The target is a DUF4442 domain-containing protein from Flavobacteriales.

Target sequence: MSELTSFNLYTFFKLPSAWWAGVRVTKLDDIHAEVAVKHRWVNQNPFGSMFWAVQGMAAELSTAVFLMYTIKKSKQAVSMLVRKNQAVFRKKAKGLVKFHCTQGTDAIDAVNKAIKSGDTVAITLKSVGTDAFGDIVSEFEFEWSLKKKSK

Starting minibinder sequence: DLEEILAFLFGNKDEHQIQFVLNELIDYYKSKAKNSKDKEAYEDIIEDLQELQDLFQEYFDDQ

The predicted pose of the binder on its target:
Amino acid sequence: MSELTSFNLYTFFKLPSAWWAGVRVTKLDDIHAEVAVKHRWVNQNPFGSMFWAVQGMAAELSTAVFLMYTIKKSKQAVSMLVRKNQAVFRKKAKGLVKFHCTQGTDAIDAVNKAIKSGDTVAITLKSVGTDAFGDIVSEFEFEWSLKKKSK
Amino acid sequence: DLEEILAFLFGNKDEHQIQFVLNELIDYYKSKAKNSKDKEAYEDIIEDLQELQDLFQEYFDDQ
Repeated sequence: MSELTSFNLYTFFKLPSAWWAGVRVTKLDDIHAEVAVKHRWVNQNPFGSMFWAVQGMAAELSTAVFLMYTIKKSKQAVSMLVRKNQAVFRKKAKGLVKFHCTQGTDAIDAVNKAIKSGDTVAITLKSVGTDAFGDIVSEFEFEWSLKKKSK
Repeated sequence: DLEEILAFLFGNKDEHQIQFVLNELIDYYKSKAKNSKDKEAYEDIIEDLQELQDLFQEYFDDQ
């Protein structure tokens, strides 16, 4: 079963709000993650574009997939928590929006550091949402806190 | 447990029965979309269910 199928099944079962809002993982390798979401009736705001929080769901997932994948492969129990997020919204999000994170290597290294040290590790991961015209609609930052769970 | 969740949602964990339920839901929403002012919303649900059919087919092919 492909990694994309696994994450999209995970979204359906464990993140149903994201699934039904239309949030889908569309690319994942060791460096890049892409999460797509289309502006649609269920995720609209009252002004004819995508609700900001739906953008947040997709952006967060584009950073989280690296952490979750690495933790799963490690077979270690590692907690992950967003301590802070912030966003800049530059354009109304209409049509198909794709959120990209290119910090896969940094995310993987942070997980491995948390496992090796047993200390809390913080990592800030960035996600940029672009529309079908190539325009940036929003930019997100998520500060993740990672800690290996003690026995 | 995935099998328990499937049994709860679809009344069965057999692939043929799950796909039957999904087809019935799709047919229902196609009927609701007909001449509806909310046609786009129903079409989005149909697309989600069709995508779920594909994901479950790949899952069951791996079992």

All structures and outcomes described here are computed predictions, and none has been measured.

The first mutant, L9G+E47L+E51R, is predicted to be harmful. In the starting design, binder Leu9 lies against target Phe12 and Phe13, Glu47 forms a salt bridge with target Lys38, and Glu51 pairs with target Arg24 while resting on Trp19. The mutant cannot be placed on the target with confidence, so its contacts are unknown. Removing a hydrophobic side chain and two negative charges, while putting an arginine near the target's arginine, plausibly spoils the match. The starting sequence remains the working design.

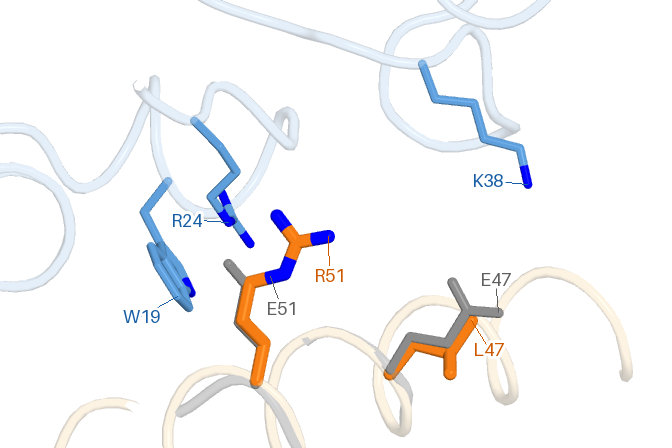
E51R and E47L with target Trp19, Arg24 and Lys38, with old side chains in gray, new ones in orange and target residues in blue. These views use one predicted model apiece and draw its polar contacts as dashes; the discussion ignores those that don't recur across predictions.

D38M+Y59M is a predicted gain. Binder Asp38, in a loop, has no stable contact, whereas Met38 reaches target Trp41. On the binder's third helix, Met59 takes over the tyrosine's packing against target Met1 and Leu9, and elsewhere binder Leu9 loses touch with target Phe12. A flexible nonpolar side chain suits a tryptophan ring and may explain the gain, although neither change is tested alone. Both enter the working design.

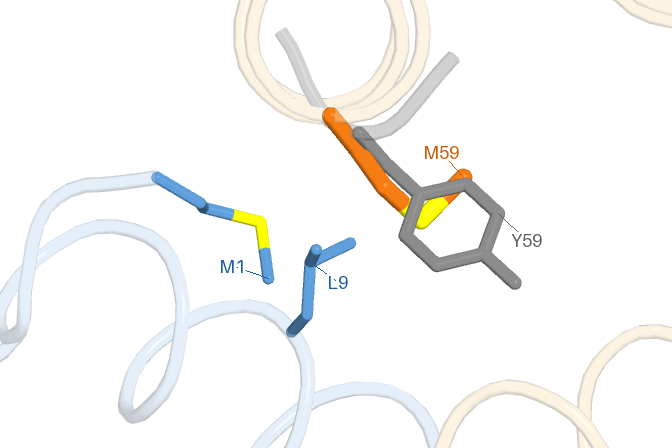
Y59M with target Met1 and Leu9.

With D48L+F56I+E58L, the modelled interaction gets weaker. All three positions are on the binder's third helix. Asp48 forms salt bridges with target Arg24 and Arg40 and touches Trp20, while leucine only rests against target Arg40 and Val42. Ile56 loses the phenylalanine's contact with target Leu9 and Phe13. Leu58 still touches target Thr5 but cannot make the glutamate's hydrogen bonds to Ser2 and Thr5. The salt bridge from binder Asp44 to target Arg40 also goes. Any of these losses could contribute, and the changes are dropped.

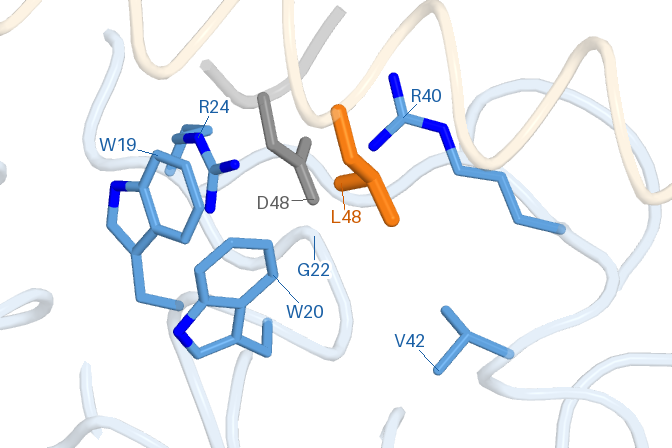
D48L among target Trp19, Trp20, Arg24, Arg40 and Val42.

I5L+M38Y+D48M is computed to be unfavorable. On the binder's first helix, Leu5 meets target Phe13 as isoleucine does, but in the loop Tyr38 fails to keep the contact with target Trp41. Met48 lies against target Trp20, Arg40 and Val42 without the aspartate's salt bridges, and binder Asp44 again loses its pairing with Arg40. Nonpolar packing seems a poor substitute for charge beside these arginines, though the loop change may share the blame. The working design stays as it is.

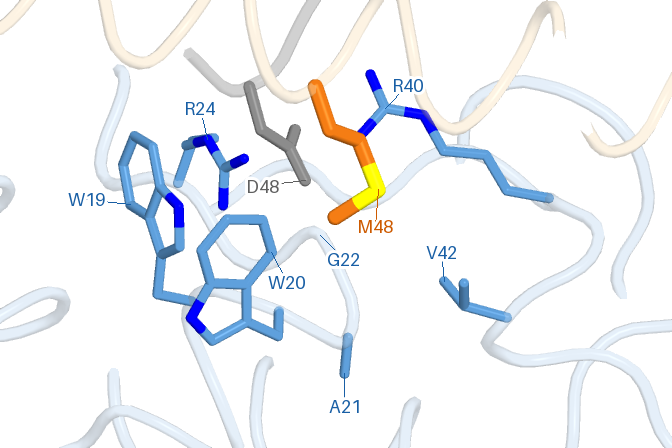
D48M among target Trp19, Trp20, Arg24, Arg40 and Val42.

L49M+L52Q+E58D brings a large predicted loss and is set aside. In the working design, Leu49 only grazes target Trp20, Leu52 sits against target Phe12 and Trp19, and Glu58 hydrogen-bonds to target Ser2 and Thr5. The mutant has no reliable pose, so any explanation is tentative. Glutamine puts a polar amide into an aromatic patch, and aspartate may be too short to reach the glutamate's partners.

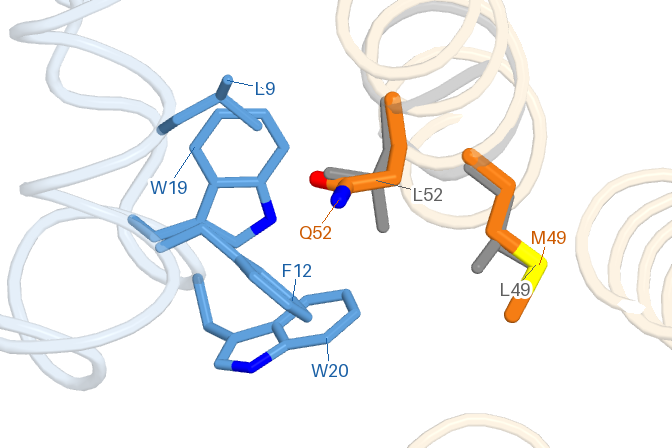
L52Q and L49M, with the mutant laid onto the earlier design's pose, near target Leu9, Phe12, Trp19 and Trp20.

The mutant I5V+F10A+L52F is predicted to be harmful. Binder Val5 keeps its contact with target Phe13, while Ala10 gives up the one that Phe10 makes there. Phe52 touches more of the target than leucine does, adding Leu9 and Phe13 to Phe12 and Trp19. Its neighbors rearrange, however: binder Leu6 moves from target Phe13 to Met1 and Leu9, and binder Phe56 loses target Leu9. The larger ring may be displacing other useful packing. None of the changes is kept.

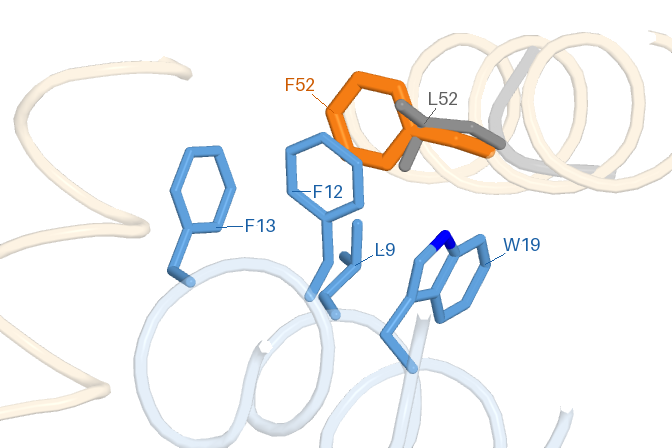
L52F with target Leu9, Phe12, Phe13 and Trp19.

L9F+F10V+D62L is predicted to be harmless, with no clear benefit. Binder Phe9 meets target Phe13 as leucine does, and Val10 only brushes that ring. Near the end of the third helix, Leu62 stays against target Met1 but lacks the aspartate's hydrogen bond to its backbone. That bond appears dispensable, unless new contacts, such as binder Asp48 with target Trp19, make up for it. The working design is unchanged.

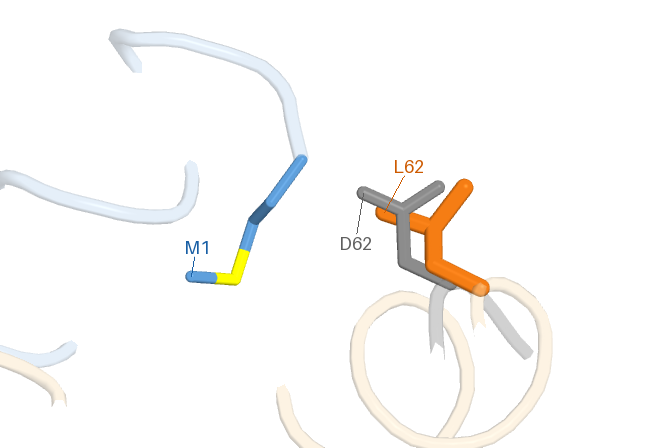
D62L beside target Met1.

F10W alone leaves the modelled interaction about the same. Binder Phe10 touches target Phe13, whereas the bulkier tryptophan finds no lasting contact. This suggests that the phenylalanine contributes little from this spot on the first helix. The change is not adopted.

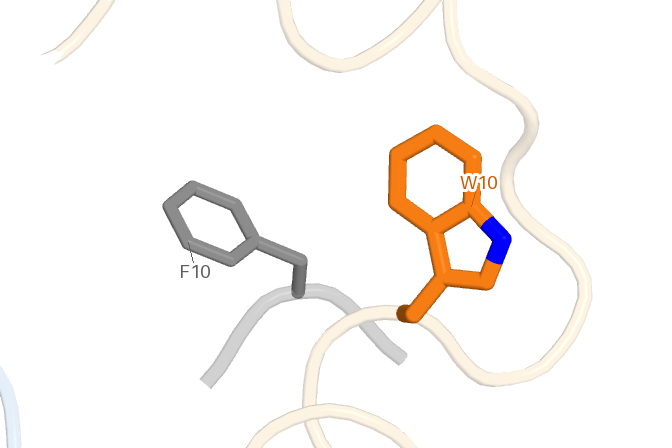
F10W, with the old binder laid onto the new pose and no target residue near enough to draw.

F10T+L52P+E58L is computed to be strongly unfavorable and is discarded. No trustworthy placement emerges for this mutant. It replaces binder side chains that meet target Phe13 (Phe10), cover target Phe12 and Trp19 (Leu52), and hydrogen-bond to target Ser2 and Thr5 (Glu58). Proline also lacks the backbone amide hydrogen that a helix needs, so it may distort the third helix, which carries most of the interface.

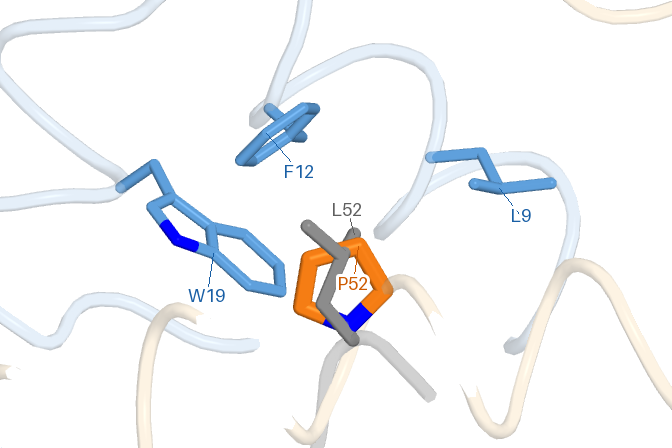
L52P with target Leu9, Phe12 and Trp19.

The modelled interaction gets much weaker with M38F+L52M+D62G. Binder Met52 retains the leucine's contacts with target Phe12 and Trp19 and adds Trp20. However, Phe38 does not hold on to target Trp41, and Gly62 loses both the packing and the hydrogen bond at target Met1. Loosening the two ends of the interface while putting a more flexible side chain in its middle could account for the size of the drop. The mutant is not carried forward.

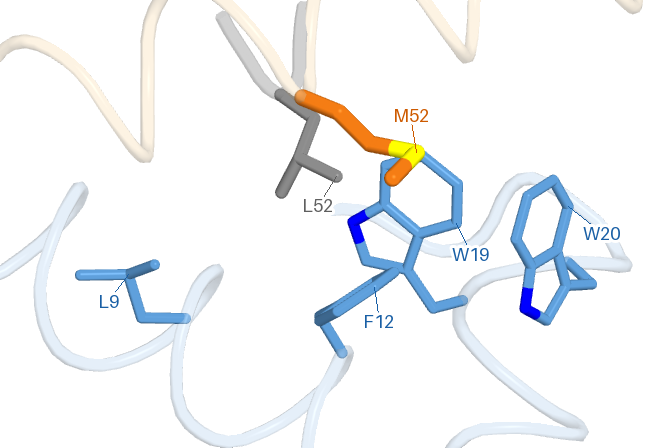
L52M with target Leu9, Phe12, Trp19 and Trp20.

K13G+M38N+D48N is a predicted loss. Binder loop position 13 has no stable contact as either lysine or glycine, and Asn38 loses target Trp41. Asn48, close to aspartate in shape, stays against target Trp20 and hydrogen-bonds to its backbone, but offers target Arg24 and Arg40 neutral hydrogen bonds in place of salt bridges. Binder Asp44 also loses its salt bridge with Arg40. The result fits a need for charge at position 48, without separating that from the loop changes. The working design stands.

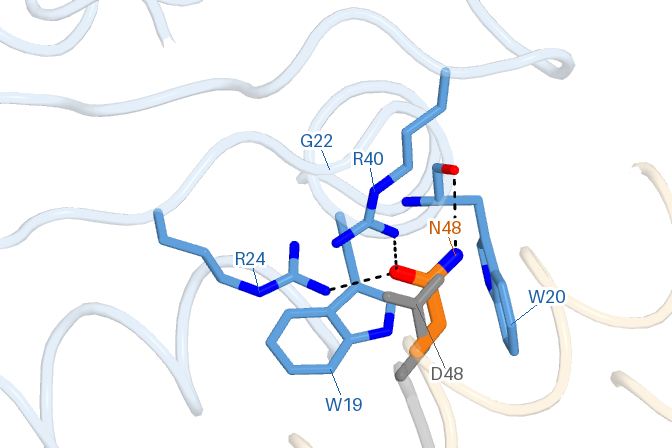
D48N among target Trp19, Trp20, Arg24 and Arg40.

L9F+L52M is computed to be unfavorable, and neither change is kept. Binder Phe9 here loses the leucine's contact with target Phe13, while Met52 has the same target partners as Leu52, Phe12 and Trp19. Because L9F is tolerated in an earlier mutant, suspicion leans toward methionine fitting less snugly than the branched leucine, but the contacts do not settle the matter.

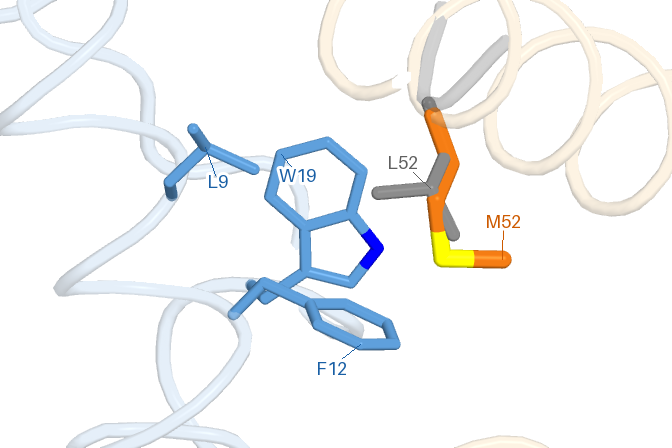
L52M with target Leu9, Phe12 and Trp19.

A41S+E58V is predicted to be very harmful. Binder Ala41, early in the third helix, rests against target Trp41, and the more polar serine hardly touches that ring. Val58 remains against target Thr5 but has no means of making the glutamate's hydrogen bonds to Ser2 and Thr5. Either the small nonpolar contact or the hydrogen bonds, or both, seem to matter a good deal. The working design keeps Ala41 and Glu58.

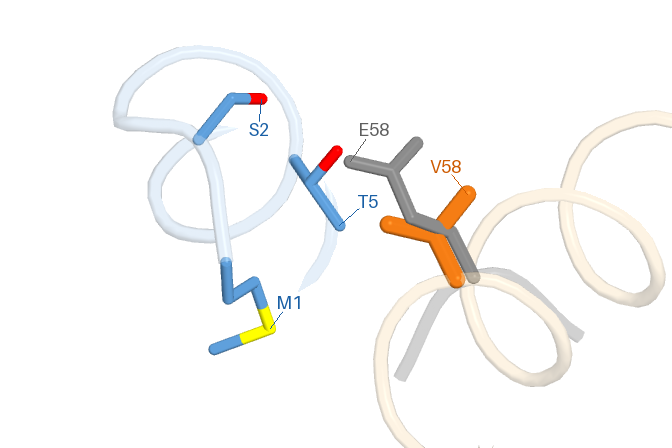
E58V with target Met1, Ser2 and Thr5.

The single change L6M is computed to be neutral. On the binder's first helix, methionine lies against target Phe13 just as leucine does, so this contact seems to accept either medium-sized nonpolar side chain. Leu6 stays.

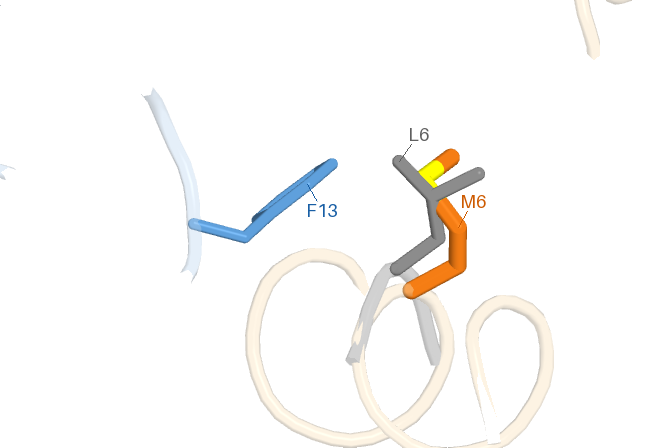
L6M beside target Phe13.

With M38N+M59A, the modelled interaction weakens. Binder Asn38 gives up the contact with target Trp41, and Ala59 scarcely reaches target Met1 and Leu9. Both methionines appear to supply nonpolar reach that a polar or very short side chain lacks, although their shares cannot be separated. They remain in the working design.

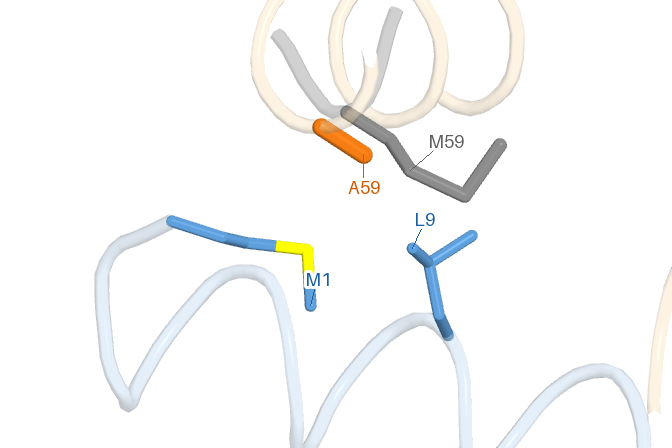
M59A with target Met1 and Leu9.

Q17G+F56L+D62S is predicted to be helpful. Position 17, on the binder's second helix, has no steady contact before or after. Leu56 keeps target Phe13 but loses target Leu9, and Ser62 only skims target Met1, where aspartate makes a hydrogen bond. Elsewhere binder Leu9 regains target Phe12, while several contacts lapse, including that of binder Asp48 with target Trp20. These contacts do not explain the gain, and no one change can be credited. All three join the working design.

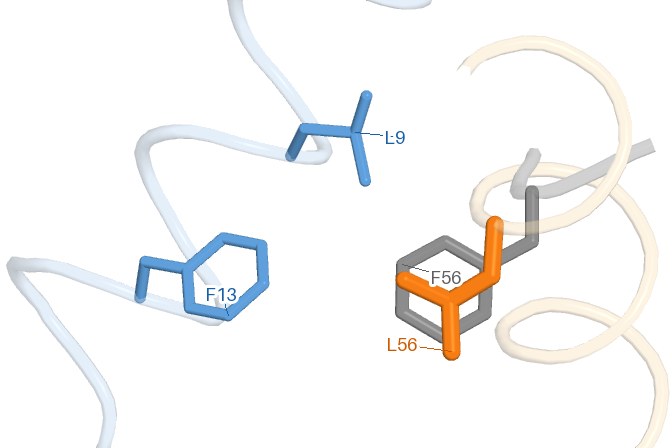
F56L with target Leu9 and Phe13.

D48E+E51W+E58D gives a large predicted loss and is dropped. In the working design, Asp48 pairs with target Arg24 and Arg40, Glu51 pairs with target Arg24, and Glu58 hydrogen-bonds to target Ser2 and Thr5. The mutant's position on the target is too uncertain to read contacts from. Tryptophan removes a charge and adds bulk, and the other two changes preserve charge but alter reach, which may be enough to misplace an acidic group.

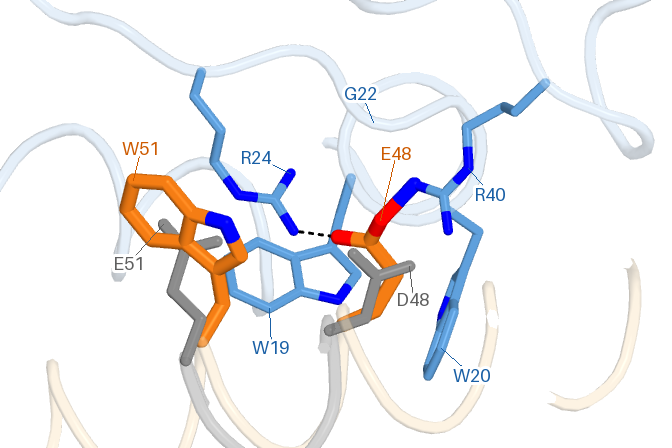
D48E and E51W among target Trp19, Trp20, Arg24 and Arg40.

L52F on its own is computed to be unfavorable. Binder Leu52 at this stage contacts target Phe12, and phenylalanine spreads across target Leu9, Phe12, Phe13 and Trp19. Some contacts are gained elsewhere, but binder Leu56 loses target Phe13, and Glu58 loses target Met1 and its hydrogen bond to the Ser2 backbone. This time the loss belongs to the one change, probably because the ring crowds the site and shifts the rest of the helix. Touching more residues need not mean a better fit, and Leu52 is retained.

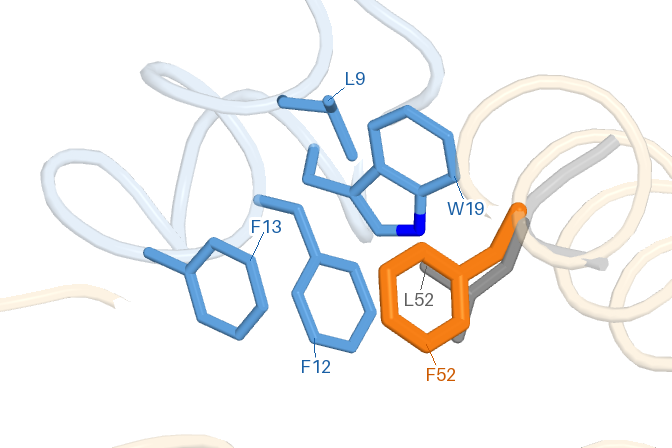
L52F among target Leu9, Phe12, Phe13 and Trp19.

F10I makes the modelled interaction stronger. Phe10 has no stable contact in the current working design, whereas Ile10 settles against target Phe13. The binder's first helix also changes partners: Leu2, Glu3 and Leu6 pick up target Phe12, while Leu2 and Ile5 leave target Phe13 and binder Leu9 leaves Phe12. Since valine hardly reaches the ring and tryptophan misses it in earlier mutants, isoleucine may offer a suitable size between them. The change is carried forward.

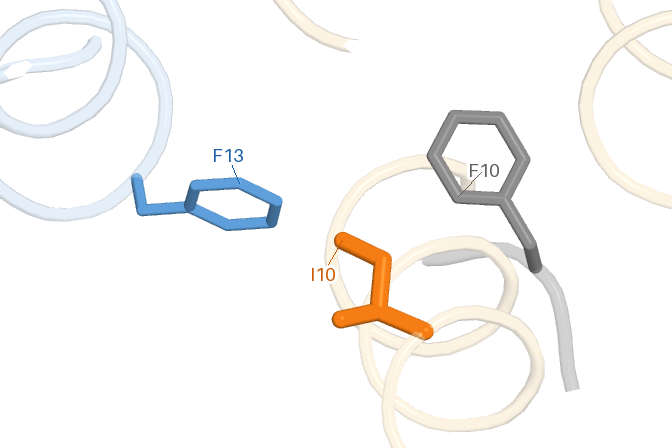
F10I beside target Phe13, with the old binder laid onto the new pose.

The best design overall is F10I+Q17G+D38M+F56L+Y59M+D62S, a large predicted gain over the start, with a confidently modelled interface.

Final sequence: DLEEILAFLIGNKDEHGIQFVLNELIDYYKSKAKNSKMKEAYEDIIEDLQELQDLLQEMFDSQ

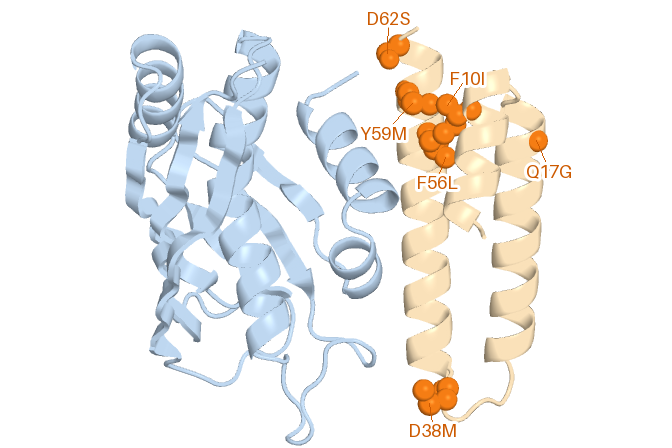
The whole final complex, with the target in pale blue, the binder in pale orange and side chains that differ from the start as orange spheres.

Against this target, the predictions favor a binder helix with a nonpolar center and acidic residues to either side. In the center, binder Leu52 covers target Phe12 and Trp19, and Leu55, which is never varied, lies against target Thr5, Asn8, Leu9 and Trp19. Binder Leu56 and Met59 extend this surface over target Leu9 and Met1. Leucine is the preferred residue at 52: phenylalanine is unfavorable by itself, and methionine, glutamine and proline appear only in mutants with predicted losses.

On one side, binder Asp44, Asp48 and Glu51 supply negative charge for target Arg24 and Arg40. On the other, binder Glu58 has the length and the hydrogen-bonding group to reach target Ser2 and Thr5. Every mutant that alters position 48, 51 or 58 fares worse, although each carries other changes too, so the predictions favor keeping these exact acids over nonpolar, neutral or even other acidic replacements.

At the edges, the predictions favor binder Met38 and Ala41 against target Trp41, and aliphatic side chains on the first helix, notably Ile10 with Leu6, against target Phe12 and Phe13. Binder positions 6 and 62 allow some variation. Larger aromatic side chains are not a dependable way to add packing: they miss the target at 38, bring no benefit at 10 and appear to crowd the site at 52.